Substitutions in an antibody Fv modelled against FliS

The starting design was an antibody Fv that sat on a largely helical surface of FliS, a flagellar secretion chaperone from Simiduia, and engaged it mostly through the heavy-chain loops. All structures and effects on binding described here were computational predictions, not measurements.

Target sequence: MIGRSNINAYTKVKNETSVESADAHRLIELLYDGALERIAQAKGAQTQGRIDIRGAKISHAVNIVMGLRDALDPDQGKDIADNLDALYDYIQRLLLSAHRESSLEKLDEAAGLLTQLSATWKEISPTH

Starting design: VH: QVQLVQSGAEVKKPGASVKVSCKAFGYTFAAFLIHWVRQAPGQGLEWVGWIFPYIGLTNYAQKFQGRVTMTRDTSISTAYMELSRLRSDDTAVYYCARSDLPRRAFDIWGQGTMVTVSS VL: DIQMTQSPSSVSASVGDRVTIACRASESVDSYLNWYQQRPGKAPQLLIYAASTLQSGVPSRFSGSGSGTDFTLTINSLQPEDFATYYCQQGYELRPTFGGGTKLEIK

Residues were numbered sequentially along each chain, not by an antibody scheme. In CDR-H1, heavy A31 and F32 lay against target D79, and A31 also met target I80. In CDR-H2, heavy F52 covered target N83 and L84, Y54 reached target I80, L84 and the N-terminal segment, and I55, L57 and T58 faced target Q116 and L117. In CDR-H3, heavy L101 and P102 rested on target A86. Heavy R104 and light L94 both met target Y90, while the backbones of heavy A31 and L101 hydrogen-bonded to target N83.

The first design introduced heavy I55→L, and predicted binding was stronger. Isoleucine had rested on target L117, whereas leucine lay against T120. Heavy W50 gained contact with target L113, heavy R104 formed a salt bridge with target D89, and heavy Y54 exchanged target N6 and L84 for I7. Moving the side-chain branch away from the backbone may have let the loop settle more comfortably. This became the best design so far.

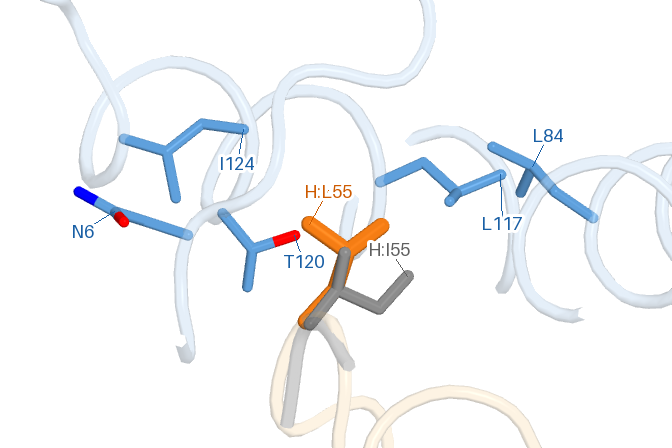
Heavy I55→L near target L117 and T120, with the old side chain in gray, the new one in orange and target residues in blue. Throughout, dashed lines are the polar contacts of just the one model drawn; only those that persist from model to model count as bonds in the text.

With heavy Y54→K, the modelled interaction got weaker. Tyrosine had contacted target I7 and I80 and hydrogen-bonded to the backbone of I7 and A9, but lysine kept only I80. A flexible, charged chain was probably a poor replacement for a ring between these nonpolar residues. Tyrosine was retained.

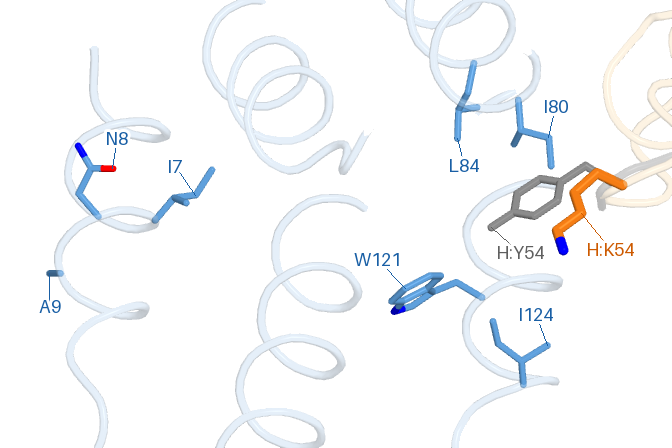
Heavy Y54→K with target I7, A9 and I80.

Combining heavy F52→Y, heavy Y54→T and light D30→I made predicted binding much weaker. Heavy Y52 kept the phenylalanine's contacts, added target L87 and hydrogen-bonded to the backbone of I80 and L84. Heavy T54, however, only grazed target N6 and I80, and light I30 lost the aspartate's marginal contact with target R93. Loss of the tyrosine's hold on the N-terminal segment was a plausible cause, although the effects could not be separated. None was kept.

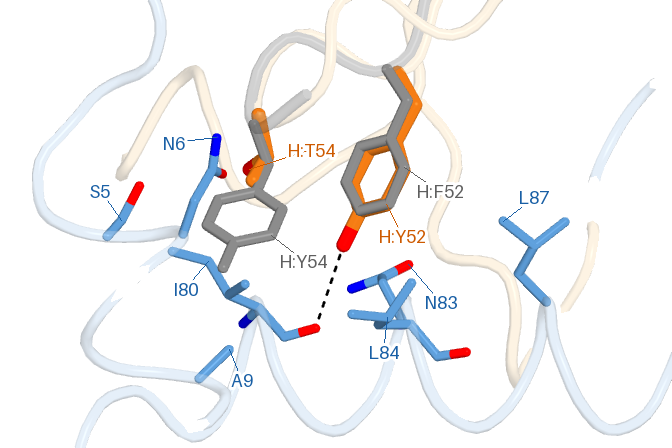
Heavy Y54→T and F52→Y with target N6, I80, N83, L84 and L87.

Heavy R104→E was expected to hurt binding greatly. Arginine had paired with target D89 while lying near the positive target R93. Glutamate paired with R93 instead, and light L94 lost its backbone hydrogen bond to target Y90. An acid near target D89 may have cost more than the new salt bridge returned, and arginine stayed.

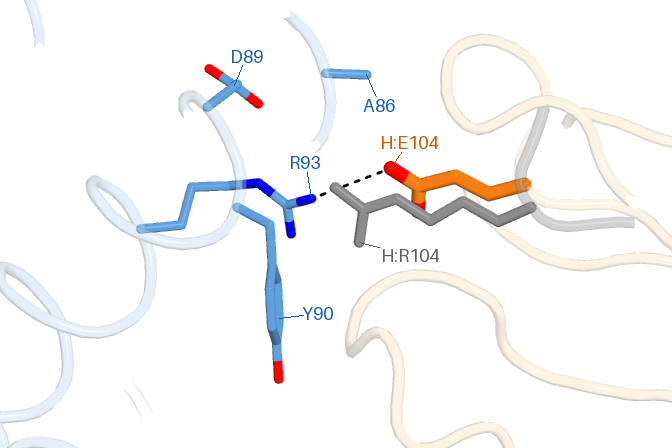
Heavy R104→E with target D89, Y90 and R93.

A design carrying heavy A31→T, W50→E and Y54→V gave a far weaker modelled interaction. Threonine preserved the alanine's contacts, but glutamate lost the tryptophan's contact with target L113. Valine touched target S5 and I80 without the tyrosine's hydrogen bonds. Removing aromatic surface may have loosened the interface, though no single substitution could be blamed. The design was set aside.

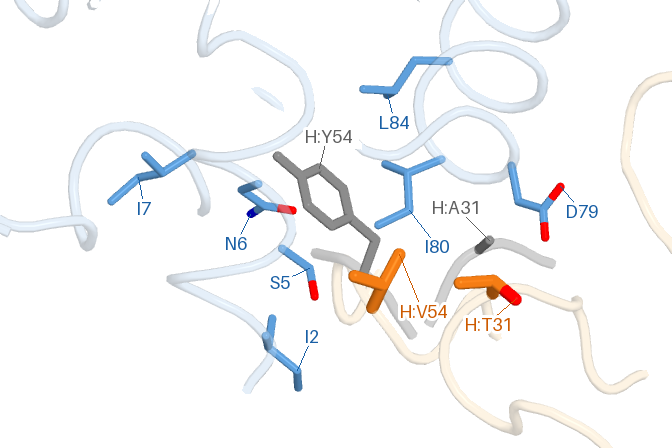
Heavy Y54→V and A31→T with target S5, I7, D79 and I80.

Predicted binding was weaker after heavy R104→K. Lysine remained near the like charge of target R93 but made no salt bridge with D89. Taken with the glutamate result, this suggested that arginine's reach or broad, flat end group mattered beyond charge alone. Arginine again stayed.

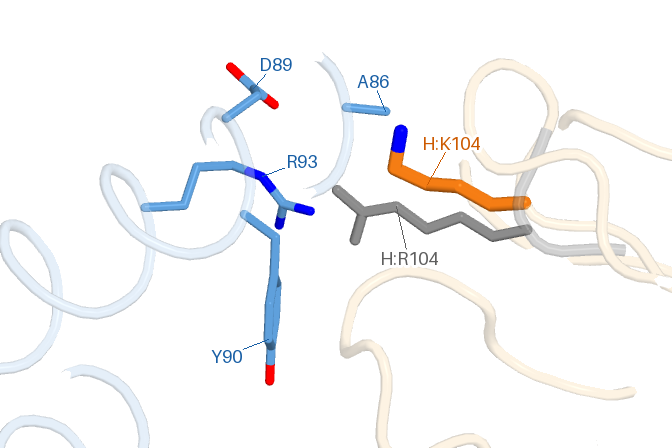
Heavy R104→K with target D89, Y90 and R93.

Heavy L101→F left predicted binding about the same. Both residues lay against target N83, A86 and L87 and made the backbone hydrogen bond to N83, so the site appeared to accept either hydrophobic shape. Elsewhere, heavy R104 lost both its salt bridge with target D89 and its unfavorable approach to R93. The best design so far kept leucine.

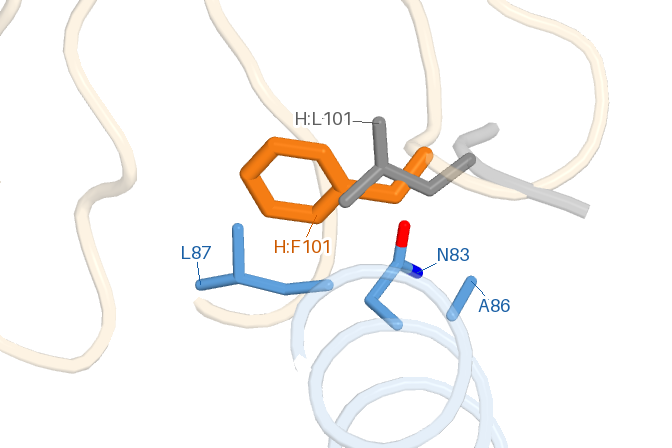
Heavy L101→F with target N83, A86 and L87.

The substitution heavy T28→K was expected to hurt. Threonine and lysine each only brushed target D79, and no salt bridge formed despite the opposite charges. Light L94 lost its backbone hydrogen bond to target Y90, but the local contacts did not explain the result. Threonine was kept.

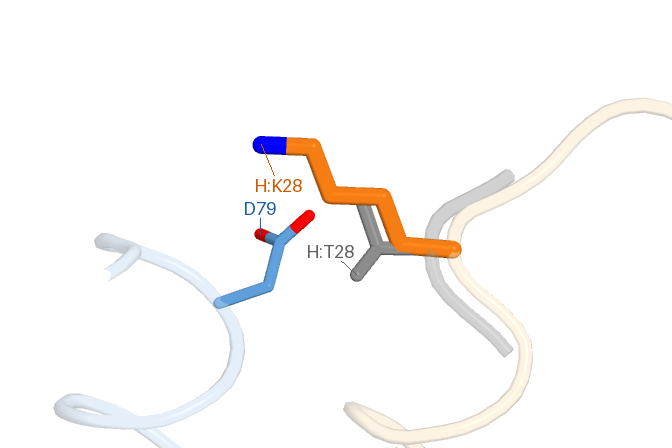
Heavy T28→K beside target D79.

With light E93→V, the modelled interaction got stronger. Both residues made only glancing contact with target Y90, while heavy L101 lost target A86 and heavy R104 lost its salt bridge with target D89, which was evidently dispensable. Removing a charge at the rim may have helped, but the contacts offered no clear reason. Light V93 joined heavy L55 in the best design so far.

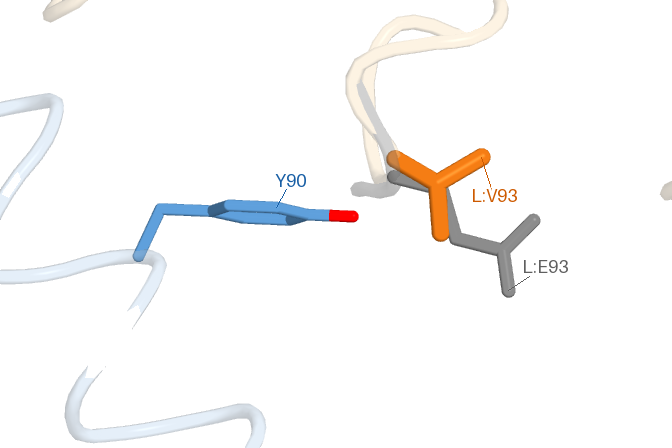
Light E93→V beside target Y90.

Together, heavy A31→V, L55→S and T58→S weakened predicted binding sharply. Valine kept target I80 but lost D79 and the backbone hydrogen bond to N83. Heavy S55 gave up the leucine's close contact and backbone hydrogen bond with target T120, and heavy S58 lost the bond to target Q116. With both loops loosened, the cost may have been shared. All three were dropped.

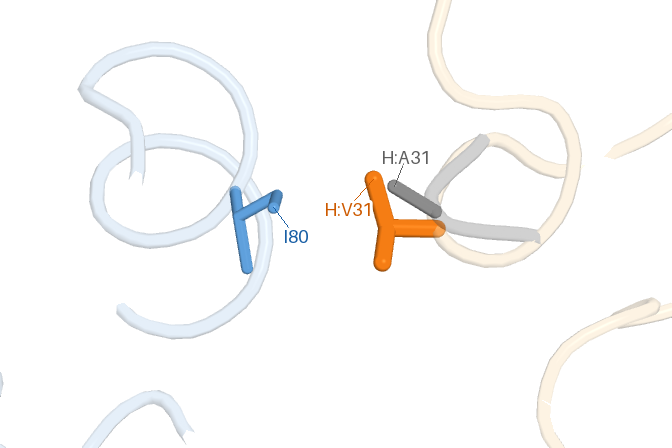
Heavy A31→V near target I80, with the old binder laid onto the new pose.

Light V93→L made little difference to predicted binding. Leucine skimmed target Y90 just as valine had, suggesting that the exact nonpolar shape mattered little at this edge. Valine was carried forward.

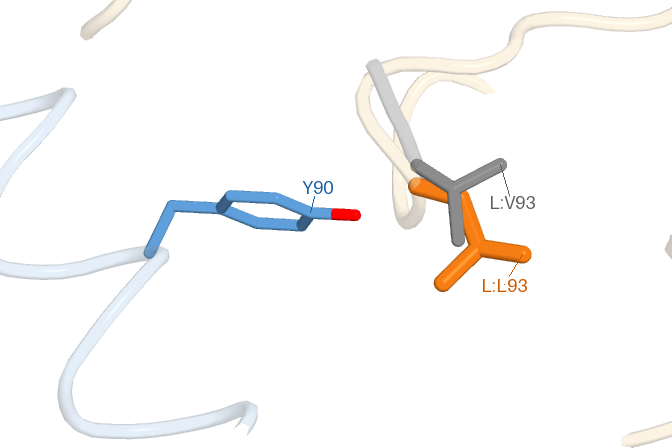
Light V93→L beside target Y90.

Heavy A31→L, F32→W and L101→D were jointly expected to hurt severely. The original residues had contacted target D79, I80, N83 and L87, but the altered antibody could not be placed reliably, leaving no new contacts to interpret. Crowding in CDR-H1 and a charge beside nonpolar target L87 were both possible causes. The design was discarded.

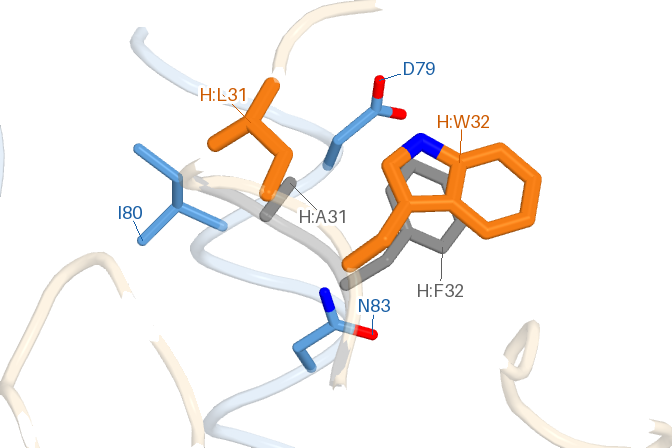
Heavy A31→L and F32→W with target D79, I80 and N83.

On its own, heavy A31→S made the modelled interaction much weaker. Serine retained the contacts with target D79 and I80 and the backbone hydrogen bond to N83, so lost contacts did not account for the drop. A hydroxyl may have been poorly accommodated where alanine's methyl group sat against target I80. Alanine was retained.

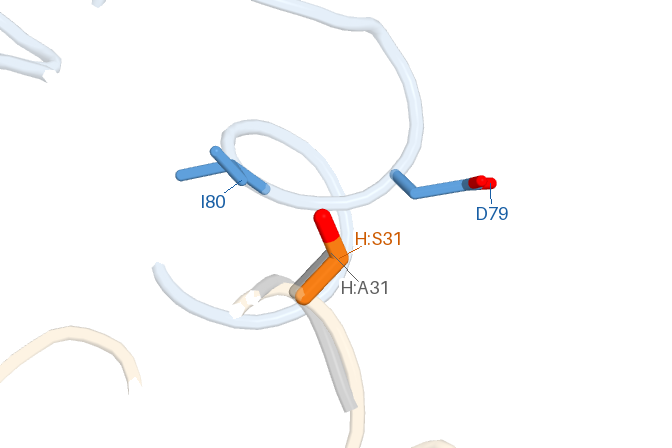
Heavy A31→S with target D79 and I80.

For heavy A30→I, A31→S and D100→T, predicted binding was far weaker. Isoleucine made fuller contact with target I80 than alanine had, but serine kept only its backbone hydrogen bond to target N83, and threonine lost the aspartate's faint contact with that residue. Because serine alone had been so costly, it could have explained much of the decline. None of these was adopted.

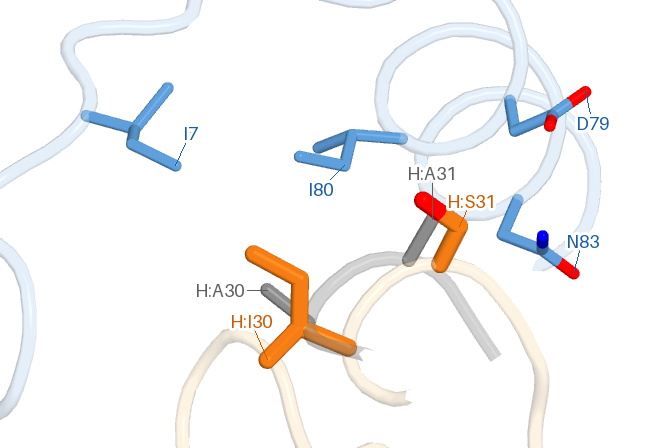
Heavy A31→S and A30→I with target I7, D79, I80 and N83.

Introducing heavy G56→N, L57→Y and P102→Y strengthened predicted binding. Asparagine lightly touched target Q116, where glycine had made no stable contact. Heavy Y57 spread over target G112, L113 and Q116 in place of the leucine's contact with L117, and heavy Y102 covered target D82 and N83 as well as the proline's partner A86. Heavy Y54 gained target L84 and T120, although hydrogen bonds to target A9 and T120 were lost. Broad rings plausibly suited the space over small helical residues such as target G112 and A86, but no substitution was tested alone. All three were kept.

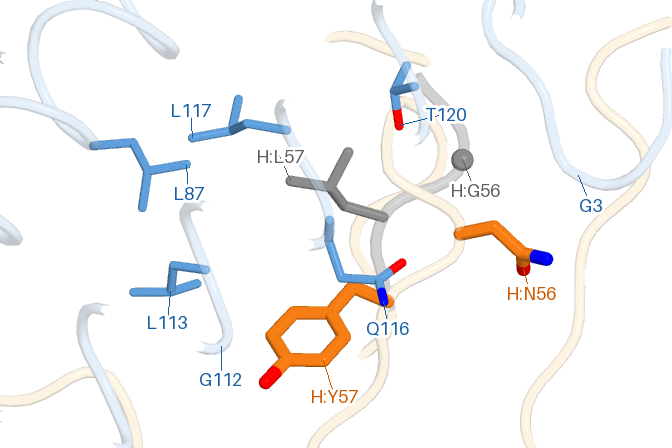
Heavy L57→Y and G56→N with target G112, L113, Q116 and L117.

This design was the best overall, carrying heavy I55→L, G56→N, L57→Y and P102→Y with light E93→V. Its interface was modelled with confidence, and its predicted binding was much stronger than that of the starting design.

Final design: VH: QVQLVQSGAEVKKPGASVKVSCKAFGYTFAAFLIHWVRQAPGQGLEWVGWIFPYLNYTNYAQKFQGRVTMTRDTSISTAYMELSRLRSDDTAVYYCARSDLYRRAFDIWGQGTMVTVSS VL: DIQMTQSPSSVSASVGDRVTIACRASESVDSYLNWYQQRPGKAPQLLIYAASTLQSGVPSRFSGSGSGTDFTLTINSLQPEDFATYYCQQGYVLRPTFGGGTKLEIK

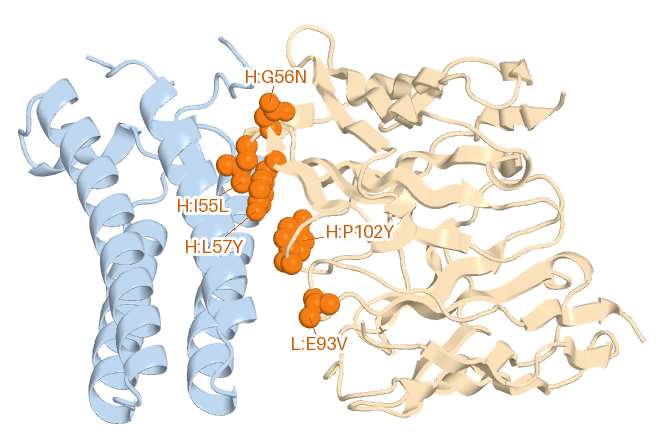
The whole final complex, with the target in pale blue, the binder in pale orange and side chains that differ from the start as orange spheres.

Overall, the predictions favored nonpolar and aromatic coverage of target D79 to Y90 and G112 to T120, with backbone hydrogen bonds from heavy 31 and 101 to target N83. On the heavy chain they preferred a small alanine at 31, tyrosine at 54 between the target's N-terminal segment and helices, leucine at 55 and arginine at 104, while F32 and F52 supplied further contact. Tyrosines at heavy 57 and 102 were favored as a set with N56. Heavy 101 accepted leucine or phenylalanine, and light 93 accepted valine or leucine, next to the light L94 contact with target Y90. The changes to avoid were serine at heavy 31, lysine at heavy 28 or 54, and lysine or glutamate at heavy 104. Larger residues at heavy 31 and smaller ones at heavy 54 or 55 also accompanied much weaker predicted binding, although they appeared only alongside other substitutions.